Changing side chains on a nanobody against Geoglobus Pcc1

The target was the transcription factor Pcc1 from Geoglobus: MRAKIEISGKKDWLRILKEIFVEKPEDRRSRAKVYLTDEKFVIEIIADDLIALRASVNSYLRLIRACIGTLEVIENG

The starting binder was a 115-residue nanobody: QVQLQESGGGLVQPGGSLRLSCAASGSSVRILMRGWYRQPPGKQREWVATILSRGSLYYADSVKGRFAISRDNAKNTVYLQMNDLKPEDTAVYYCNAVWAGGASWGQGTQVTVSS

Co-folded model of the target and the binder:
């Protein structure tokens, strides 16, 4: 099962997100590819089943939320 | 749950220097990002500097060349070396840490640069 998360924003934001998410531990039943394009930060998730996919997606979204306040301050500074 | 404590603030003359410290305690979670922020009197909190777990450094334009962020992993402490201080650097300085489960902020340390 597959999911794709794309985040648009300032280049420095996207670079910070990529560096953070490369270090994020993966679940045993899922794997992810994390990369940048010119305009987007991309997470591609492949999981064994729907339960593993949901857990992986939710884990990535929680980390994005934790980063958002800091990234918004960086954008305004 | 990560607890943060800043120290090293004070009163300094323009052109002077201070070093702020931010000690982290309370959990063994992997911290992914640490940073320094400041709130000048009557203004919104603004970003100053960030260090990522792999060592990448980022600075606000207003402090580049004057401020340096660093860390001592053995002490679980992040530093902000502030040189060539100006009256506009007067603020409460906060440190921040981000991990997979959330974020923490310190209580702040006052830096005052007298004109």
């Amino acid at each position: 099962m597959r999911a794709k998360i794309e985040i648009s924003g300032k280049k420095d934001w996207l670079r910070i997100l990529k560096e953070i998410f490369v270090e994020k531990p993966e679940d045993r039943r899922s794997r992810a590819k994390v990369y940048l394009t010119d305009e987007k930060f991309v997470i591609e998730i492949i999981a064994d089943d729907l339960i593993a996919l949901r857990a992986s997606v939710n884990s990535y979204l929680r980390l994005i939320r934790a980063c958002i306040g800091t990234l918004e301050v960086i954008e305004n500074g | 749950q990560v607890q943060l404590q800043e120290s090293g603030g004070g009163l300094v003359q323009p052109g002077g220097s201070l070093r702020l410290s931010c000690a982290a305690s309370g959990s063994s979670v992997r911290i992914l990002m640490r940073g320094w922020y400041r709130q000048p009197p009557g203004k919104q909190r603004e970003w100053v500097a960030t260090i990522l777990s792999r060592g990448s450094l980022y600075y606000a334009d207003s402090v580049k060349g004057r401020f340096a962020i660093s860390r001592d992993n053995a002490k679980n402490t992040v530093y902000l070396q502030m040189n060539d201080l100006k009256p506009e650097d007067t603020a409460v300085y906060y440190c921040n840490a981000v991990w997979a489960g959330g974020a923490s902020w310190g209580q702040g340390t006052q830096v005052t640069v007298s004109s």

Residues are numbered sequentially along each chain, without an antibody numbering scheme. All structures and binding outcomes here were computed, and none was checked by experiment.

The site was largely helical, with a greasy patch (I16, I20, L63, A66, V73, I74 and the partly polar T70) bordered by the acidic E19 and E23. The binder met the patch with L32 and M33 in CDR1, L52 and Y58 in CDR2, V98 in CDR3, and Y37 and W47 in the framework. Its R30, S53, R54 and S56 faced the acidic edge. Each variant was built on the best design so far, called the current lead, and compared with it.

As long as S56I+Y58D was included, the binder was predicted to underperform the current lead, at this point the starting design. Binder S56 had hydrogen bonded to target E19, and Y58 had rested against target I16. The variant could not be placed reliably on the target. Isoleucine has no hydroxyl, and aspartate brings charge to a greasy spot, so either change could have been responsible.

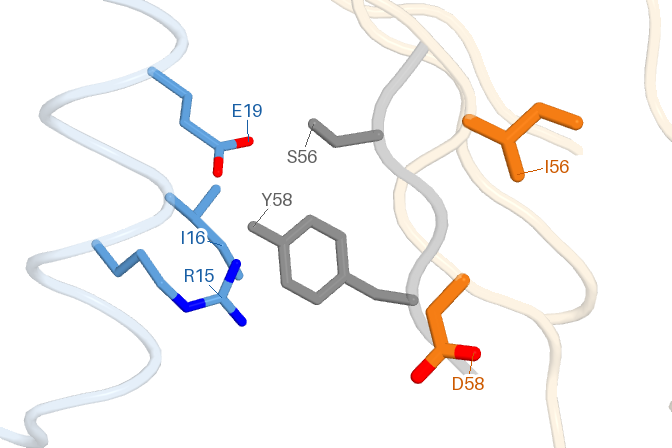
S56I and Y58D near target R15, I16 and E19, with old side chains gray, new ones orange and target residues blue, as in all close-ups. In every panel, a dashed line is a polar contact in that particular model; some don't hold up in repeat predictions, and the text doesn't count them.

R54D+Y58F, when placed in the current lead, seemed unfavorable to predicted binding. R54 in CDR2 had formed a salt bridge with target E23, and aspartate would set like charges face to face. Phenylalanine kept the ring that had met target I16, making it chemically the milder change, but no dependable pose emerged to confirm this.

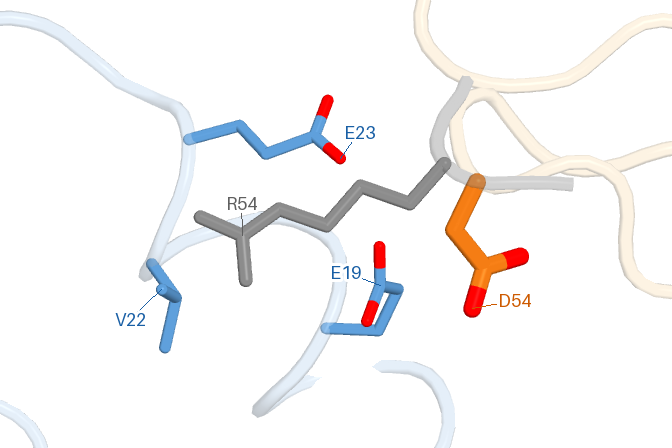
R54D near target E19, V22 and E23.

The S53D+S56A+Y58V variant was modelled as binding less strongly than the current lead, and its position on the target was uncertain. The CDR2 serines had hydrogen bonded to target E23 and E19. An acid at 53 may have been repelled, while alanine gave up a hydroxyl and valine offered less reach toward target I16.

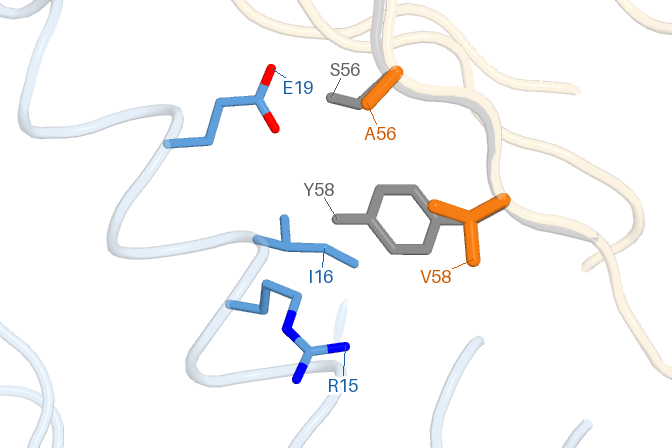
Y58V and S56A near target R15, I16 and E19, with the variant laid onto the earlier design's pose.

Computed binding strength for the Y58K+G102L variant was lower than for the current lead. Lysine replaced the ring on target I16 with a flexible, charged chain. Leucine added bulk in CDR3, where G102 had only grazed target A66. With no trustworthy complex, their effects could not be separated.

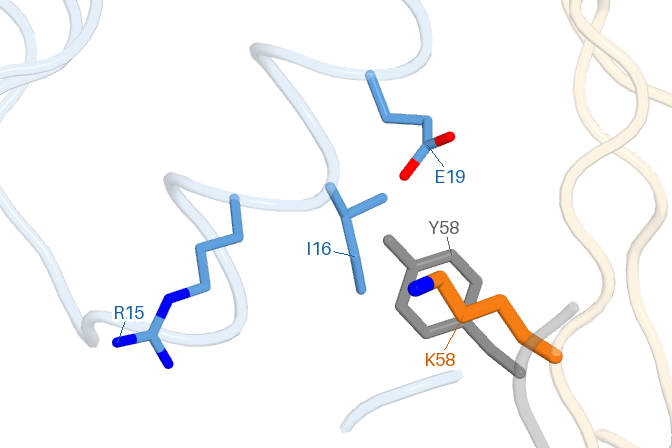
Y58K near target R15, I16 and E19.

For L52H+S56N, the prediction was a probable impairment, with no settled binding mode. Binder L52 had lain against target I16 and E19, a setting that may suit a greasy side chain better than a polar ring. Asparagine could in principle have kept the hydrogen bond from 56 to target E19.

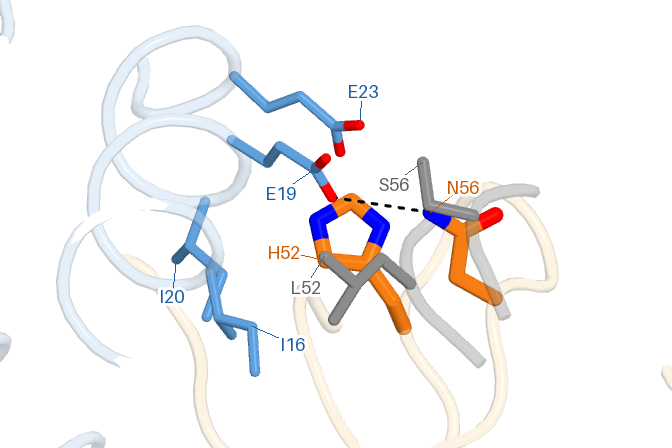
L52H and S56N near target I16, E19, I20 and E23.

With L52M+V98D included, the binder was expected to fall short of the current lead and could not be docked convincingly. Methionine preserved the greasy character of 52. Aspartate, however, put a charge where V98 had touched target A66, and burying an unpaired charge is usually costly. The current lead was still the starting design.

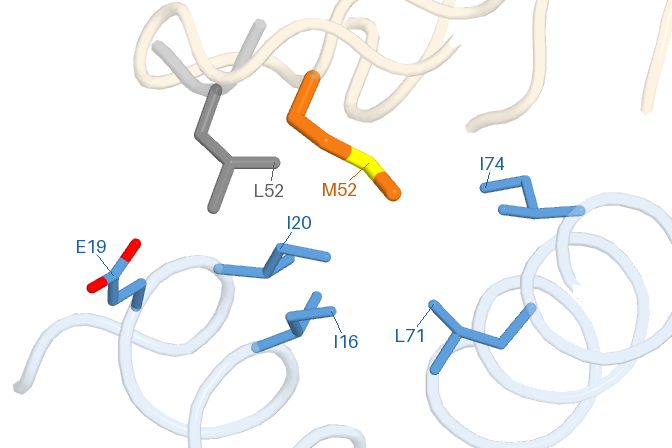
L52M near target I16, E19, I20, L71 and I74.

Placing S53A+S56R+W99Y in the current lead appeared favorable to predicted binding. At 56, a hydrogen bond to target E19 became a salt bridge, with the long arginine also lying against that residue. A53 traded its hydrogen bond for packing on target E23, while Y99 in CDR3, like the tryptophan before it, hardly met the target. Binder R30 gained contacts with target E23 and P25, and Y37 left target V73. The new charge pair is an appealing explanation, though it was not tested alone. All three changes were carried forward.

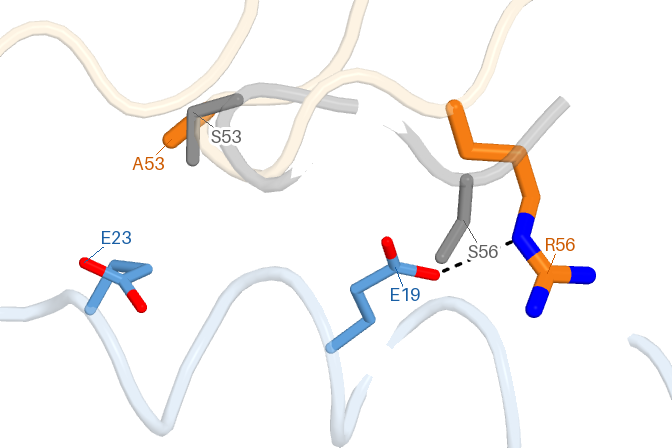
S56R and S53A near target E19 and E23.

The Y58L+V98Y variant was predicted to bind far less strongly than the current lead, and yielded no reliable pose. Binder Y58 now spanned target I16 and I74, which leucine may have been too small to do. V98 only brushed target L63 and A66, but the space there may not have admitted a tyrosine ring.

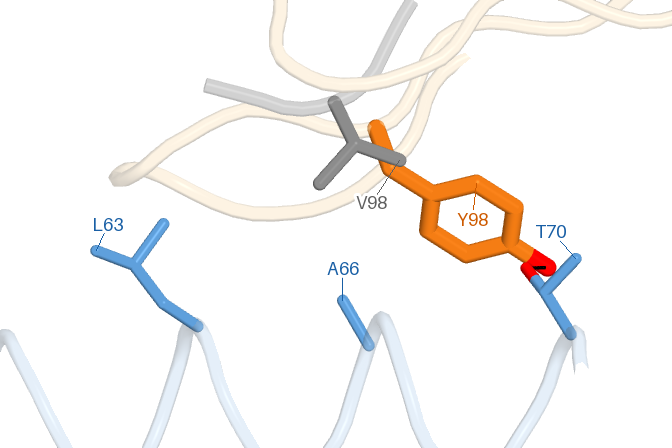
V98Y near target L63, A66 and T70.

Modelled binding strength for the Y58W+G101D variant was higher than for the current lead. Tryptophan kept the contacts with target I16 and I74 while offering a broader ring. In CDR3, G101 had scarcely reached target R62, whereas aspartate formed a salt bridge with it and a hydrogen bond to target S59. Either change could have outweighed the loss of binder M33's contact with target I20 and Y37's hydrogen bond to target T70. This variant became the current lead.

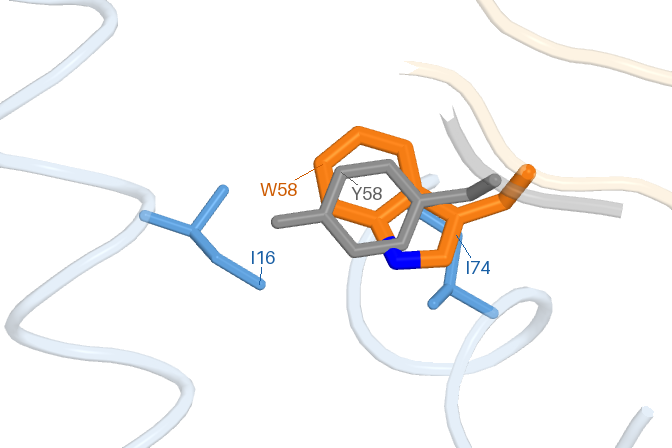
Y58W near target I16 and I74.

For T50V+W58F+Y99N, the forecast was a probable large impairment, and the binder found no clear placement. T50 in CDR2 had sat against target T70, and valine kept its shape but removed its hydroxyl. Phenylalanine shrank the ring over target I16 and I74. Y99 had little contact to lose, so any harm from asparagine may have come through loop shape.

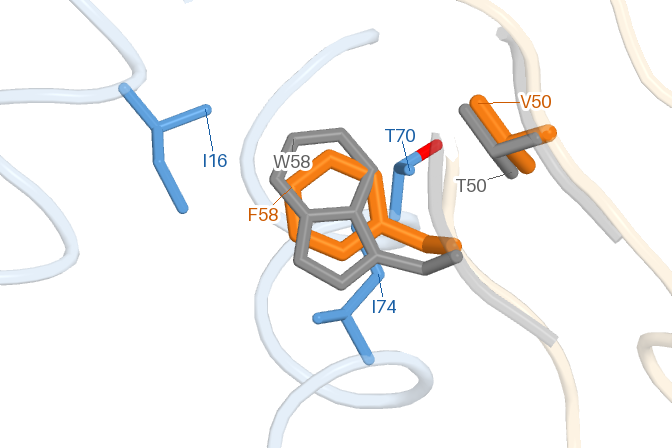
W58F and T50V near target I16, T70 and I74, with the variant laid onto the earlier design's pose.

As long as R54I+D101Q was present, the binder was predicted to trail the current lead. I54 packed against target E19 and E23 but could not keep the salt bridge to E23. Q101 lost the bonds to target S59 and R62, and neighboring contacts also rearranged. The added packing apparently did not repay the loss of charge pairing.

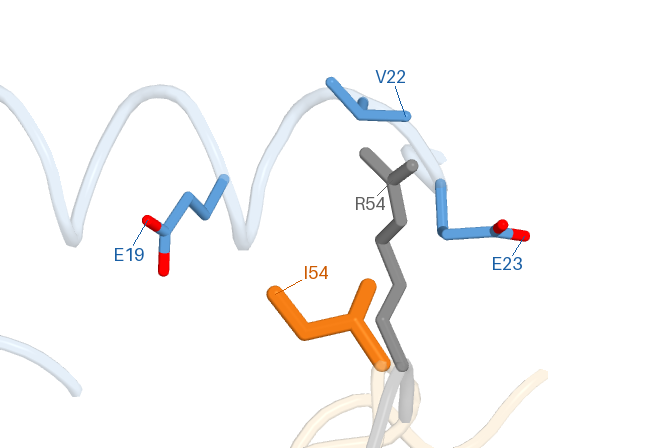
R54I near target E19, V22 and E23.

T50R+A100P, introduced into the current lead, seemed detrimental to computed binding. R50 left target T70 and only skimmed I16 and L71. A100 in CDR3 had touched target K24 and made a backbone hydrogen bond to target S59. Proline, which has no amide hydrogen and restricts the backbone, kept neither contact. The binder shifted, pulling its M33 off target C67 and T70 and its W47 off target V73.

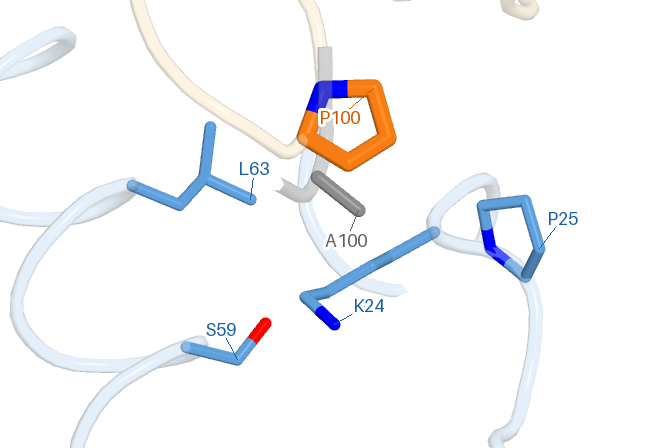
A100P near target K24, P25, S59 and L63.

The L32N+R56F+V98G variant was expected to bind much less strongly than the current lead. Binder L32 had nestled among target I20, E23, K24 and L63, and asparagine made this central position polar. Phenylalanine could not pair with target E19, and glycine removed the side chain facing target L63 and A66. Any of these might explain why no credible complex formed.

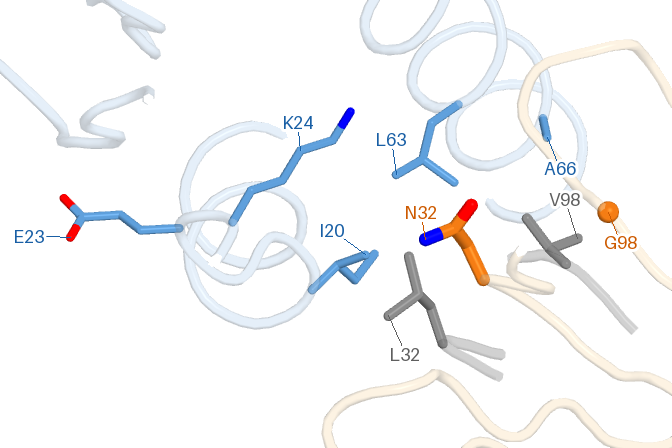
L32N and V98G near target I20, E23, K24, L63 and A66.

Predicted binding strength for the Y99W+A100D variant was far lower than for the current lead. Position 99 remained marginal. D100 gained a salt bridge with target K24 but lost the backbone bond to target S59. The pose moved, separating binder L32 from target K24 and W47 from target V73. A new salt bridge evidently need not help when the surrounding fit changes.

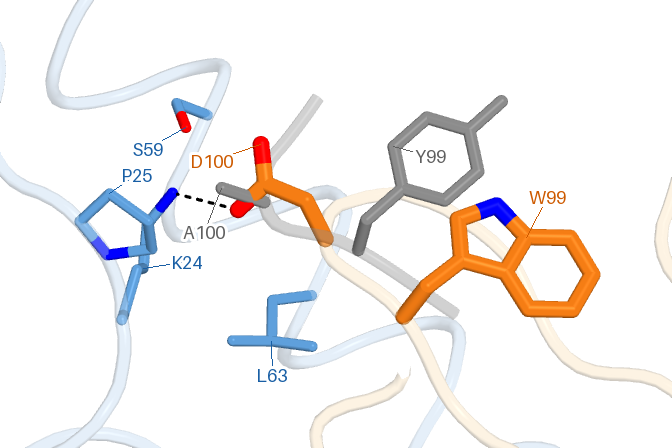
A100D and Y99W near target K24, P25, S59 and L63.

For R30K+V98L, the prediction was a probable improvement. Lysine preserved arginine's salt bridge with target E23 and its contact with P25. Leucine settled against target L63 and A66, which valine had only brushed, suggesting that its extra length filled a gap. Binder T50 gained target I74, while L32 lost K24 and M33 lost C67. Both changes entered the current lead, though neither was tested alone.

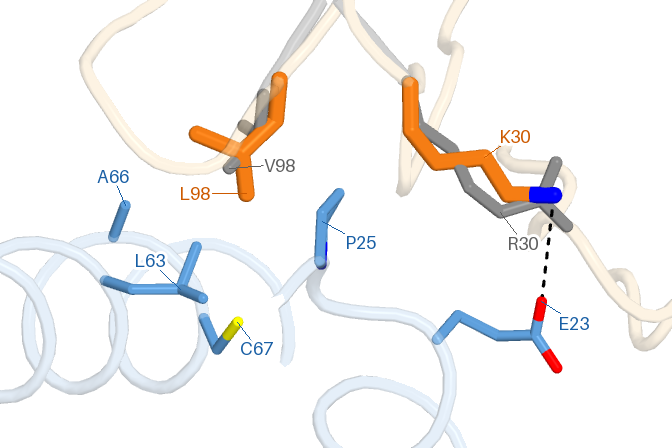
R30K and V98L near target E23, P25, L63, A66 and C67.

With L32I+L52I+R56K in place, the binder was predicted to do far worse than the current lead, and its pose was unresolved. The leucines had covered target I20 and its neighbors, and R56 had paired with target E19. Every change looked conservative, but isoleucine branches closer to the backbone and lysine has a smaller charged head. Shape may therefore have mattered as well as chemical class.

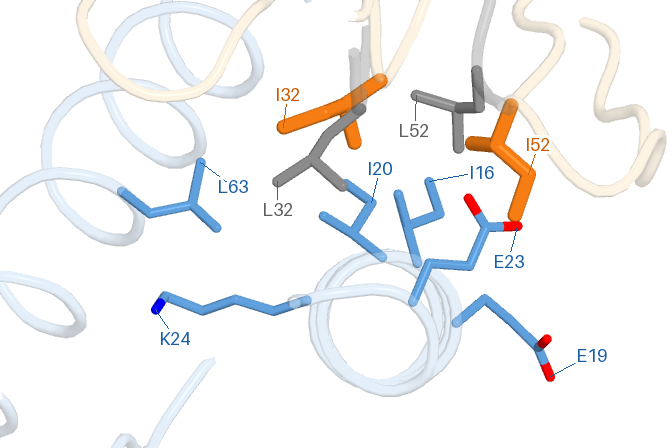
L32I and L52I near target I16, E19, I20, E23, K24 and L63.

K30R+R56S, which restored two starting residues to the current lead, appeared strongly unfavorable to modelled binding. R30 kept the salt bridge with target E23 but lost P25, and S56 offered target E19 only a hydrogen bond. Binder T50 and W58 lost target I74, and W47 lost G77. Since arginine at 30 had served in earlier leads, the change at 56 is the likelier cause.

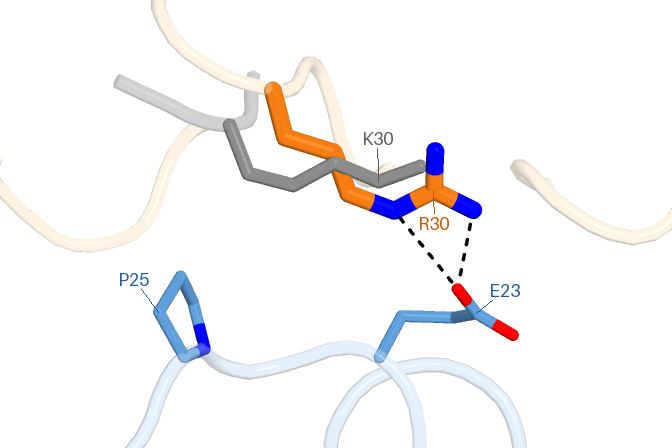
K30R near target E23 and P25.

The L32V+L98R variant was computed to bind far more weakly than the current lead, with no dependable placement. Valine shortened the side chain reaching target I20, E23 and L63. Arginine brought a bulky charge to the greasy surface of target L63 and A66. Both plausibly disturbed the same hydrophobic patch.

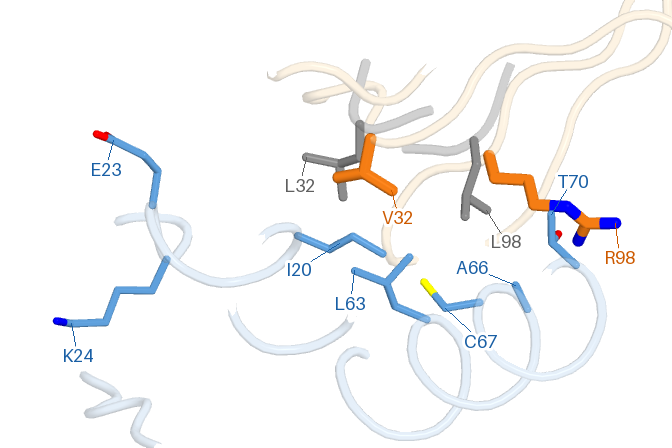
L32V and L98R near target I20, E23, K24, L63, A66, C67 and T70.

Expected binding strength for the A100R+D101S variant was much lower than for the current lead, and the complex could not be modelled with confidence. Binder A100 had lain against target K24, where arginine could bring crowding and charge repulsion. Serine may have been too short to keep D101's hydrogen bond to target S59.

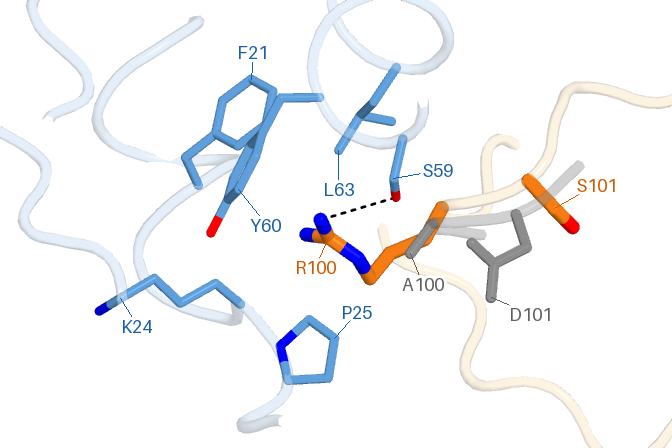
A100R and D101S near target F21, K24, P25, S59, Y60 and L63.

The best design overall carried R30K+S53A+S56R+Y58W+V98L+W99Y+G101D. It had a confidently modelled interface and was predicted to bind far better than the starting design.

Its sequence was: QVQLQESGGGLVQPGGSLRLSCAASGSSVKILMRGWYRQPPGKQREWVATILARGRLWYADSVKGRFAISRDNAKNTVYLQMNDLKPEDTAVYYCNALYADGASWGQGTQVTVSS

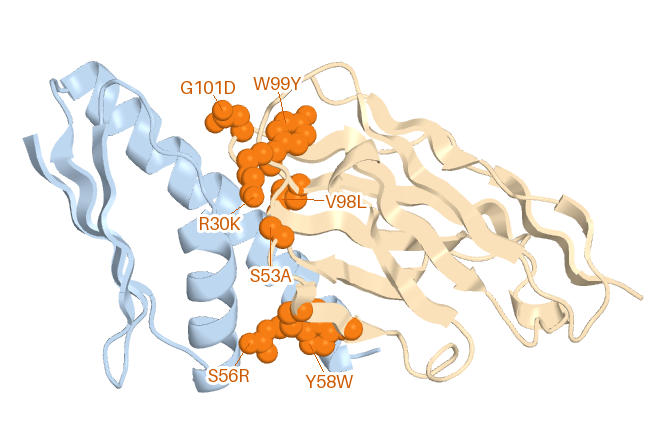
The final complex, with the target pale blue, the binder pale orange and side chains that differ from the start as orange spheres.

Because changes always came in groups, lessons about single positions remain inferences. On the target's acidic edge, the predictions favored positive charge: binder K30 and R54 paired with target E23, and R56 with target E19, with a small A53 alongside. On the greasy patch, they favored well-fitted hydrophobic side chains: leucines at binder 32, 52 and 98 covering target I20, L63 and A66, and a broad W58 across target I16 and I74. Binder M33, W47 and T50 extended this cover over target T70, V73 and I74, and framework D61 made a backbone hydrogen bond with target G77. In CDR3, the predictions favored a small A100 beside target K24 and D101 hydrogen bonded to target S59, although the salt bridge to target R62 did not persist in the final model.

The predictions argued against acids facing target E19 or E23, charges or smaller side chains on the greasy patch, and proline or charged residues at binder 100. Even swaps between similar side chains, made together around target E19 and I20, were predicted to be costly.